The target is a TetR family transcriptional regulator from Mycolicibacterium.

Target sequence: MSKPRVRNRYSSGPTRGEQRRERLLQALEDLLASRPFAAIEVGDIARAAGLSRSAFYFYFPSKAAAVGAMLGDVFGEISDVLDKWTELGDSVAARRREVYDSFERVVAIWRQHAPLMAAMFDAASTDAEVRAMFEGHIDSFVDGSAARIRHERAVGEAPDGPDPEALARVLVGMNVKALERDMRAITSGAPADADLPRVLAFVWGRVLYDA

Starting minibinder sequence: SESERVLAEAYRYKRAYRAVFRRYRAEPDFRRMREYLELFLELFEIYWRVLARLRAAWRREAAA

Backbone model:
Amino acid sequence: MSKPRVRNRYSSGPTRGEQRRERLLQALEDLLASRPFAAIEVGDIARAAGLSRSAFYFYFPSKAAAVGAMLGDVFGEISDVLDKWTELGDSVAARRREVYDSFERVVAIWRQHAPLMAAMFDAASTDAEVRAMFEGHIDSFVDGSAARIRHERAVGEAPDGPDPEALARVLVGMNVKALERDMRAITSGAPADADLPRVLAFVWGRVLYDA
Amino acid sequence: SESERVLAEAYRYKRAYRAVFRRYRAEPDFRRMREYLELFLELFEIYWRVLARLRAAWRREAAA
Repeated sequence: MSKPRVRNRYSSGPTRGEQRRERLLQALEDLLASRPFAAIEVGDIARAAGLSRSAFYFYFPSKAAAVGAMLGDVFGEISDVLDKWTELGDSVAARRREVYDSFERVVAIWRQHAPLMAAMFDAASTDAEVRAMFEGHIDSFVDGSAARIRHERAVGEAPDGPDPEALARVLVGMNVKALERDMRAITSGAPADADLPRVLAFVWGRVLYDA
Repeated sequence: SESERVLAEAYRYKRAYRAVFRRYRAEPDFRRMREYLELFLELFEIYWRVLARLRAAWRREAAA
């Protein structure tokens, strides 16, 4: 698949500032894969990136802010995709089609960031601060999904059923676990599951539209 | 309803922190870039608190 590139400058590499920011974030990602977040100091991140502590602080006020930026980058893009339905107005047909388009894009974003996401899952399993940041994004997806289920029931498209928040929690949990397995397979050299986006969209389509 | 008003508020904050994060990504000036990142984190926390209010409103409406 070709990328919607604006010009050749993207193919020649980032600016010096973008390179330094990305080196710092990559260094933090690598350290999170091997050490608890509490044990990582700003000096460690800077040293691993080949930069000074003061250079770190030009980009990030703290190591927690750097994690926030990493999560904002990935989960922000996913959130934009998952909220697209709010822009489709009264067109039920558009909202139904959007479910499939959304899961193609969500899975693609997860796969593009597979090493980062694997590091974040590992860090969240052992570090309460990273877990809280990670869970904050996941919980926003649960509440957004619950709102979508409530909406589709209110307009007569989704059937009555279990409490929308409880249902959304299970479904988002299903998504996250399936995506985690997929990205760990990819990072270990296994082929991507070509059916994953369609299967996720199928399940969500049945919940939202009894389809 | 209360939950509809709170949900609308949540979406307004969500749009705000998303816009601010995009500015952080695009900002060439280090000082402004840091300021945008800090604002993103603050807005995300406000959004998080609004979501807690949304869940409470949903529970109150379910109990009625």

Every structure and binding effect described here is computed rather than measured.

Where the mutations Lys14Arg and Trp58Tyr are made, the binder's predicted affinity drops far below that of the starting design. Before the change, binder Lys14 on the first helix hydrogen-bonds to target Ser79 and forms a salt bridge with Asp83. Binder Trp58, on the second helix, lies against target Ala146, Ala147 and Arg150. Arginine keeps the charge but changes its geometry, and tyrosine offers a smaller ring, so either could spoil a fit. The mutant cannot be placed reliably on the target, and the starting design remains the current lead.

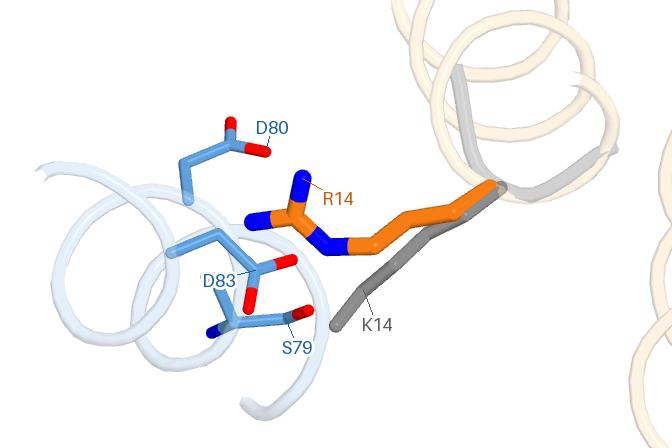
Lys14Arg overlaid on the earlier pose near target Ser79, Asp80 and Asp83, with the old side chain gray, the new one orange and target residues blue. Throughout, dashed lines are the polar contacts of just the one model drawn; the text goes by what most predictions agree on, which may be fewer bonds.

With Tyr11Asn and Arg34Tyr in place, the target is predicted to be engaged far worse than by the current lead. Binder Tyr11 only grazes the target, whereas Arg34 hydrogen-bonds to the backbone of target Tyr57 and rests on Tyr59. Tyrosine may be unable to reproduce that flexible reach, but the mutant has no dependable pose, and the two mutations cannot be judged separately.

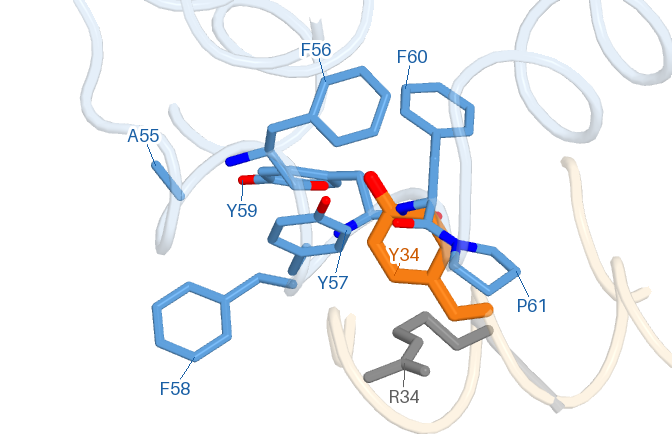
Arg34Tyr overlaid on the earlier pose, beside target Tyr57, Tyr59 and Pro61.

In the Pro28Ser mutant, the modelled interaction with the target is greatly strengthened. Pro28, in the loop between the binder's helices, has no lasting target contact. Serine there sits against target Thr15, and binder Met33 gains a contact with target Glu18. Removing proline's ring plausibly frees the loop to settle closer to the target. This mutant becomes the current lead.

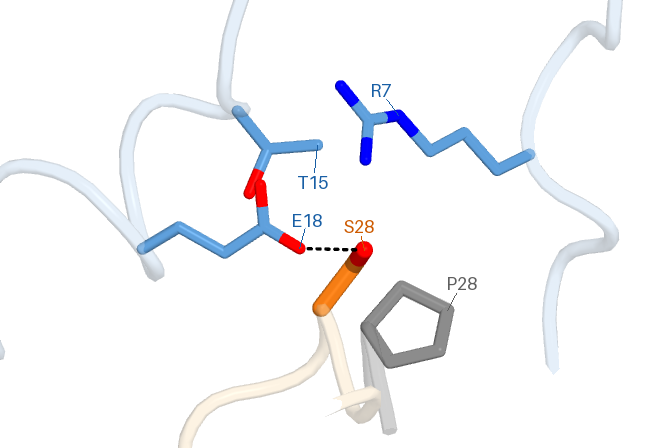
Pro28Ser with target Arg7, Thr15 and Glu18.

Swap in Arg18Lys and Leu37Phe, and the design is expected to end up a much weaker binder. In the current lead, Arg18 forms a salt bridge with target Asp80, and binder Leu37 fits against target Phe60 and Ala69. Lysine has a shorter reach than arginine, and a rigid phenyl ring may crowd the space that leucine fills. No credible complex emerges to test either idea, and both mutations are dropped.

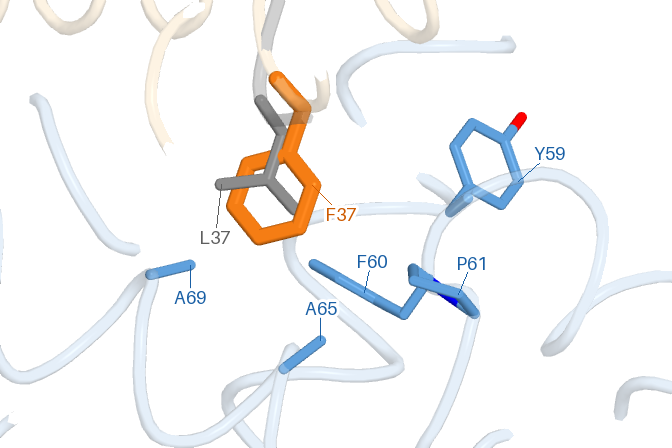
Leu37Phe among target Phe60, Pro61, Ala65 and Ala69.

With Tyr24Asp, the binder is predicted to grip the target far worse. Binder Tyr24 lies against target Arg21 and Ala69 and makes a backbone hydrogen bond with that arginine. Aspartate might seem a natural partner for a positive residue, yet the mutant finds no settled position. The likely lesson is that the ring's broad surface matters more here than an opposite charge. Tyr24 stays.

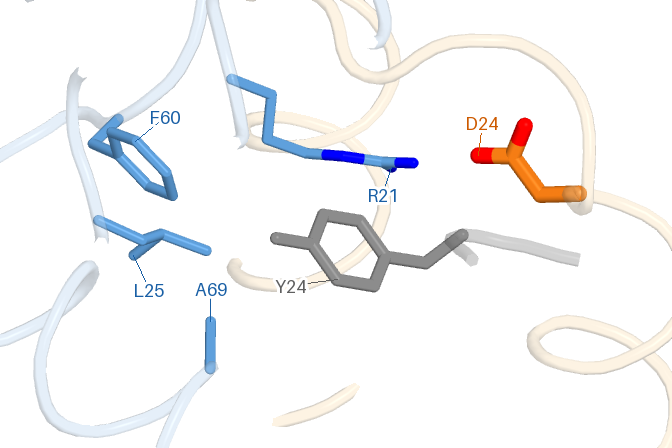
Tyr24Asp overlaid on the earlier pose, with target Arg21, Leu25, Phe60 and Ala69.

From what the model says, Met33Trp with Tyr47Ser likely diminishes binding severely. Binder Met33 nestles among target Gly17, Glu18, Arg21 and Tyr59, while binder Tyr47 covers target Ser140. Tryptophan may be too bulky for the first site and serine too small for the second, although the mutant's placement is too uncertain to tell. Neither is kept.

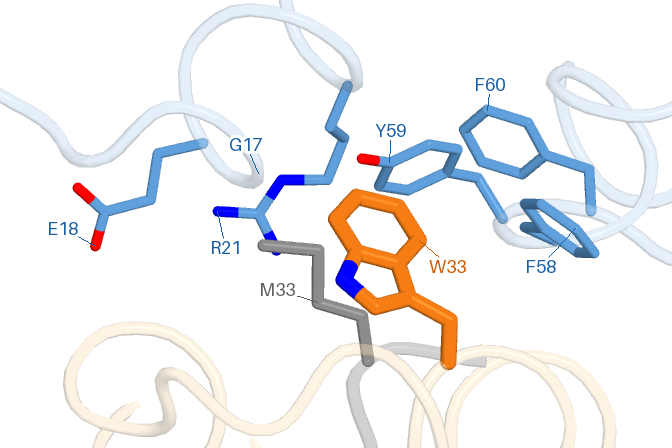
Met33Trp overlaid on the earlier pose, among target Gly17, Glu18, Arg21 and Tyr59.

Where Arg18Leu and Phe40Trp are made, computed affinity falls steeply. Leucine cannot keep the salt bridge from binder Arg18 to target Asp80. Binder Phe40 lies over target Gly72, close to the helix backbone, where a larger ring may not fit. The mutant yields no trustworthy pose, and the current lead stands.

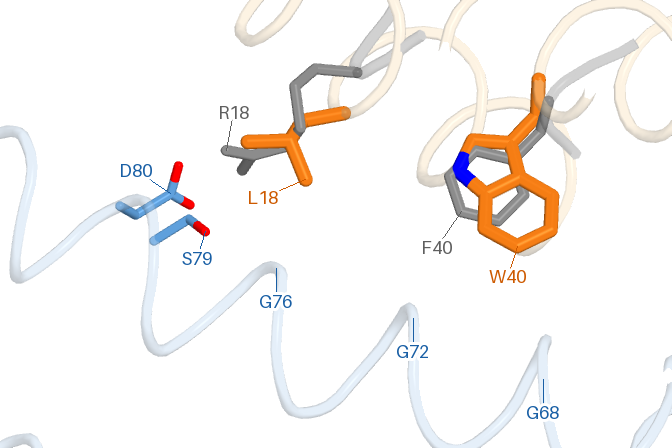
Arg18Leu and Phe40Trp along target Gly68, Gly72, Gly76, Ser79 and Asp80.

With Ser28His and Arg55Gly in place, predicted engagement is far poorer than for the current lead. Histidine puts a ring where the binder's small Ser28 meets target Thr15. Glycine removes binder Arg55's salt bridge to target Asp143 and may also loosen the helix. Any relief of repulsion from nearby target Arg169 seems insufficient, since no well-defined complex results. Both mutations are set aside.

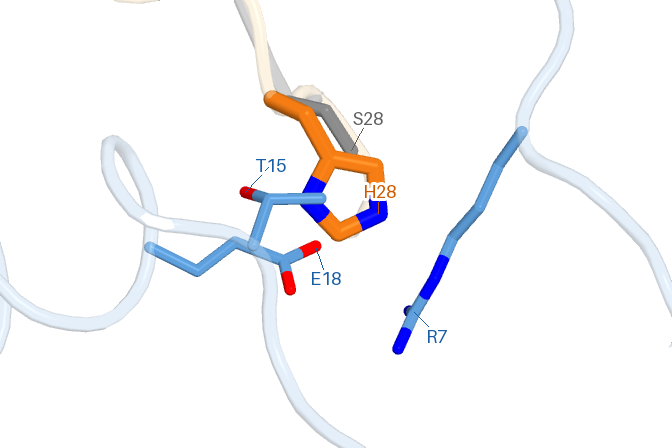
Ser28His overlaid on the earlier pose, near target Arg7, Thr15 and Glu18.

In the mutant carrying Phe44Tyr and Tyr47Gln, the modelled interaction is greatly weakened. Binder Phe44 presses against target Gly136 and His137, and binder Tyr47 continues that aromatic surface to target Ser140. An added hydroxyl at position 44 could be costly to bury, while glutamine gives up a ring. Without a reliable pose these remain inferences, and the current lead is unchanged.

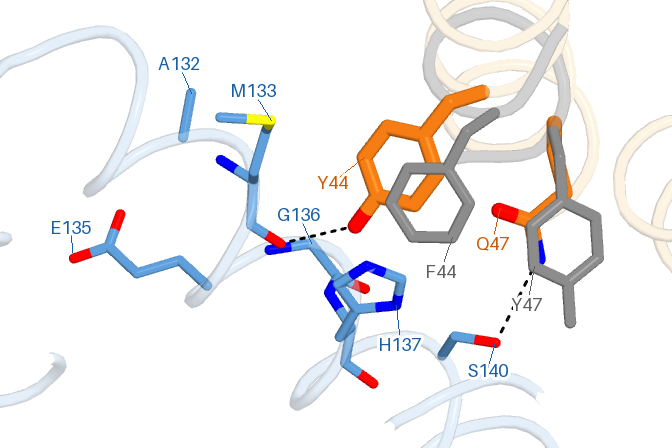
Phe44Tyr and Tyr47Gln facing target Met133, Gly136, His137 and Ser140.

Swap in Ser28Glu and Leu51Phe, and the prediction is a far weaker binder. Binder Ser28 touches target Thr15, and binder Leu51 fits against target Asp139, Ser140 and Asp143. Both replacements are larger, and glutamate also brings a negative charge near target Glu18. The mutant docks in no convincing way and is discarded. Position 28 may prefer a small residue, but neither histidine nor glutamate is tested alone.

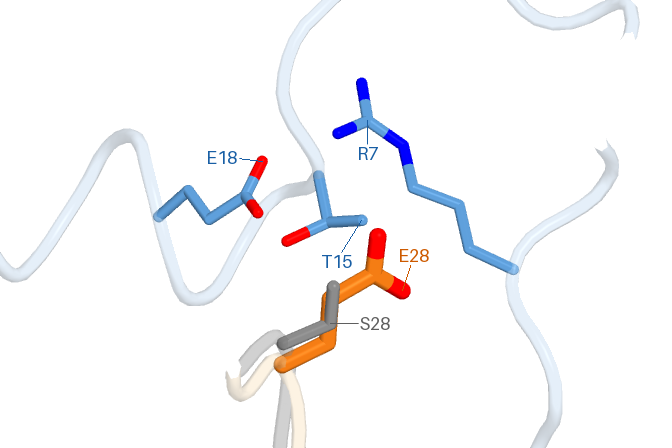
Ser28Glu overlaid on the earlier pose, near target Arg7, Thr15 and Glu18.

With Tyr11Leu and Phe30Pro, the binder is predicted to grip the target better. Neither tyrosine nor leucine at binder position 11 holds a steady target contact. Pro30 meets target Phe58 and Tyr59, as phenylalanine does, and binder Trp48 gains a contact with target Glu135. Proline sits well against aromatic rings and often suits the start of a helix, which may help here, though the contacts do not reveal which mutation is responsible. Both pass into the current lead.

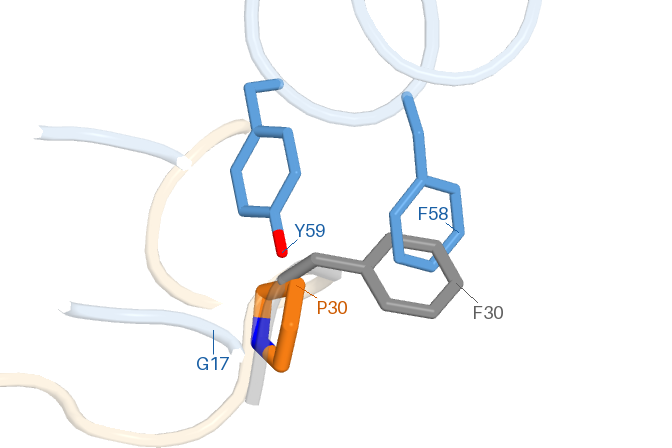
Phe30Pro with target Gly17, Phe58 and Tyr59.

According to the model, Leu37Ser likely diminishes binding by a wide margin. Binder Leu37 supplies a hydrophobic surface for target Phe60 and Ala69, which a short polar serine probably cannot replace, and the mutant has no clear binding position. Together with the earlier Leu37Phe pair, this hints that both size and hydrophobicity count. Leucine is retained.

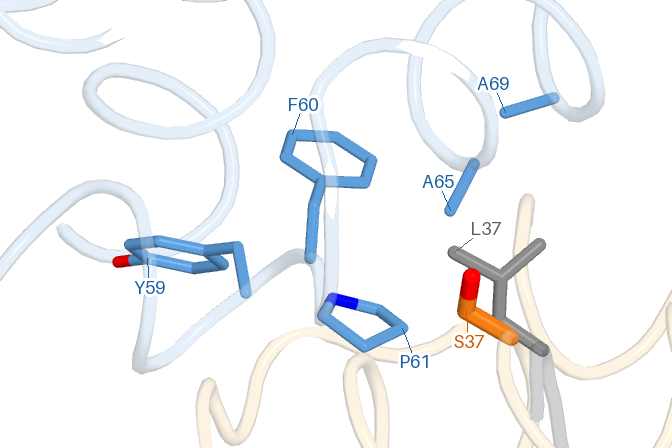
Leu37Ser among target Phe60, Pro61, Ala65 and Ala69.

Where Leu41Ser is made, predicted affinity falls sharply. Binder Leu41, a helical turn from Leu37, covers target Ala65 and Gly68. Such small target residues presumably leave the binder to supply the bulk that closes the gap. With serine, the complex cannot be modelled with confidence, so Leu41 stays.

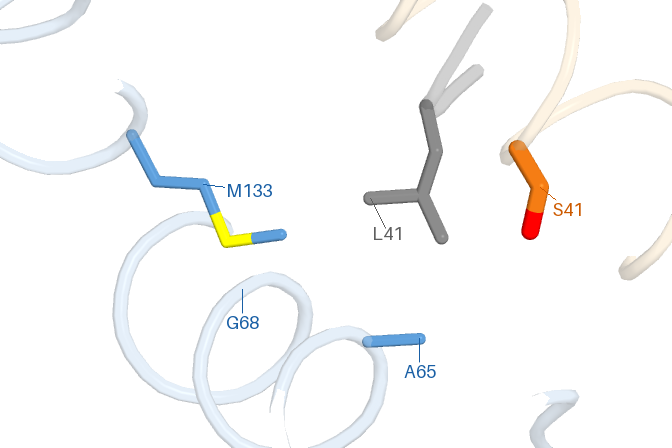
Leu41Ser with target Ala65, Gly68 and Met133.

With Phe40Ser in place, the target is expected to be engaged worse than by the current lead. Binder Phe40 now only brushes target Gly68, Gly72 and His137, and serine makes no stable contact. Elsewhere, binder Trp48 trades target Glu135 for packing and a hydrogen bond with Asp139, and binder Leu51 gains target Asp143. However, binder Lys14 loses a hydrogen bond to the backbone of target Ser140, and binder Phe44 loses target Met133. Even a lightly touching ring may therefore help seat the binder, and Phe40 is kept.

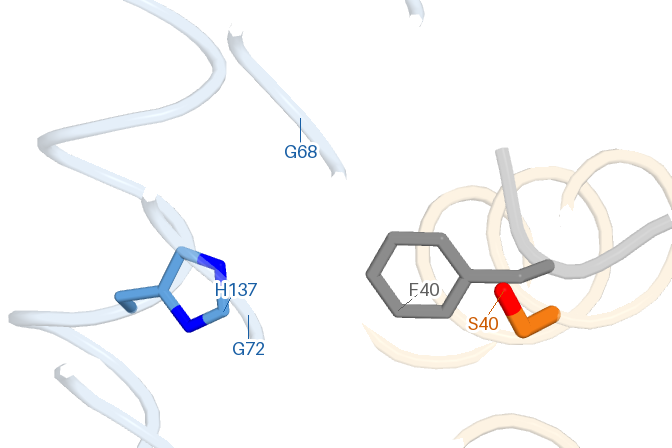
Phe40Ser with target Gly68, Gly72 and His137.

In the mutant carrying Arg25Lys and Trp48Leu, the computed interaction is strengthened. Binder Lys25 keeps the backbone hydrogen bond with target Arg21 and the salt bridge to Asp73. It gives up packing on Asp73 and a bridge to target Glu22, but no longer holds its positive charge close to target Arg21. Binder Leu48 retains target Gly136 while releasing Ala132 and Glu135.

Further off, binder Leu7 and Arg18 gain contacts with target Ala147 and Ser79 respectively, and binder Lys14 exchanges its hydrogen bond to target Ser140 for a salt bridge with Asp83. Binder Phe44 loses target Met133, and binder Arg55 loses a bridge to target Asp139. Reduced repulsion or better seating could explain the gain, but neither mutation can take the credit alone. Both are carried forward.

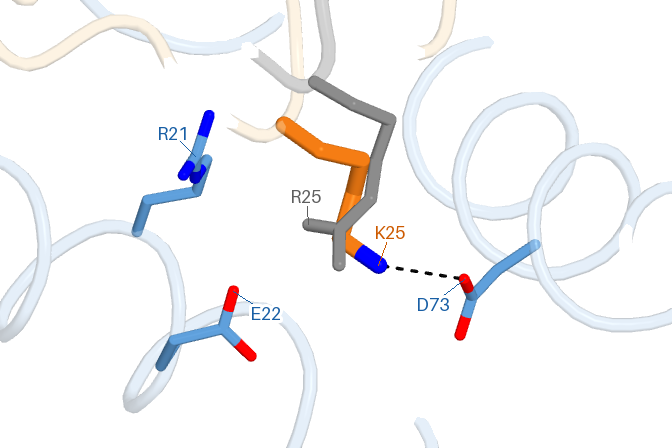
Arg25Lys with target Arg21, Glu22 and Asp73.

The best design overall combines Tyr11Leu, Arg25Lys, Pro28Ser, Phe30Pro and Trp48Leu, and is predicted to bind far better than the start.

Final sequence: SESERVLAEALRYKRAYRAVFRRYKAESDPRRMREYLELFLELFEIYLRVLARLRAAWRREAAA

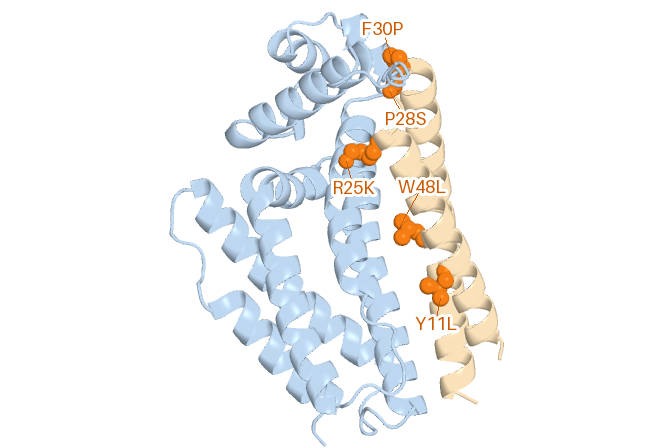
The whole final complex, with the target pale blue, the binder pale orange and side chains that differ from the start as orange spheres.

Against this target, the predictions favor hydrophobic and aromatic side chains laid over helices that expose glycine and alanine. Binder Phe21, Tyr24, Leu37, Phe40 and Leu41 cover the target from Ala65 to Asp73, and single mutations support keeping rings at 24 and 40 and leucines at 37 and 41. Binder Phe44, Tyr47, Leu48, Leu51 and Trp58 cover the target from Gly136 to Arg150, although the evidence there comes from paired mutations.

Around this core, the favored design sets positive binder residues against target acids: Lys14 with Asp83, Arg18 with Asp80 and Asp83, Lys25 with Asp73, Arg55 with Asp143 and Arg59 with Glu165. Near the binder's turn, the predictions favor serine at 28, the only gain traced to one mutation, with Pro30, Met33 and Arg34 gathered around target Tyr59. They disfavor small polar or acidic replacements in the core and, less certainly, extra bulk at binder positions 28, 33, 37, 40 and 51 or loss of positive charge at 18 and 55.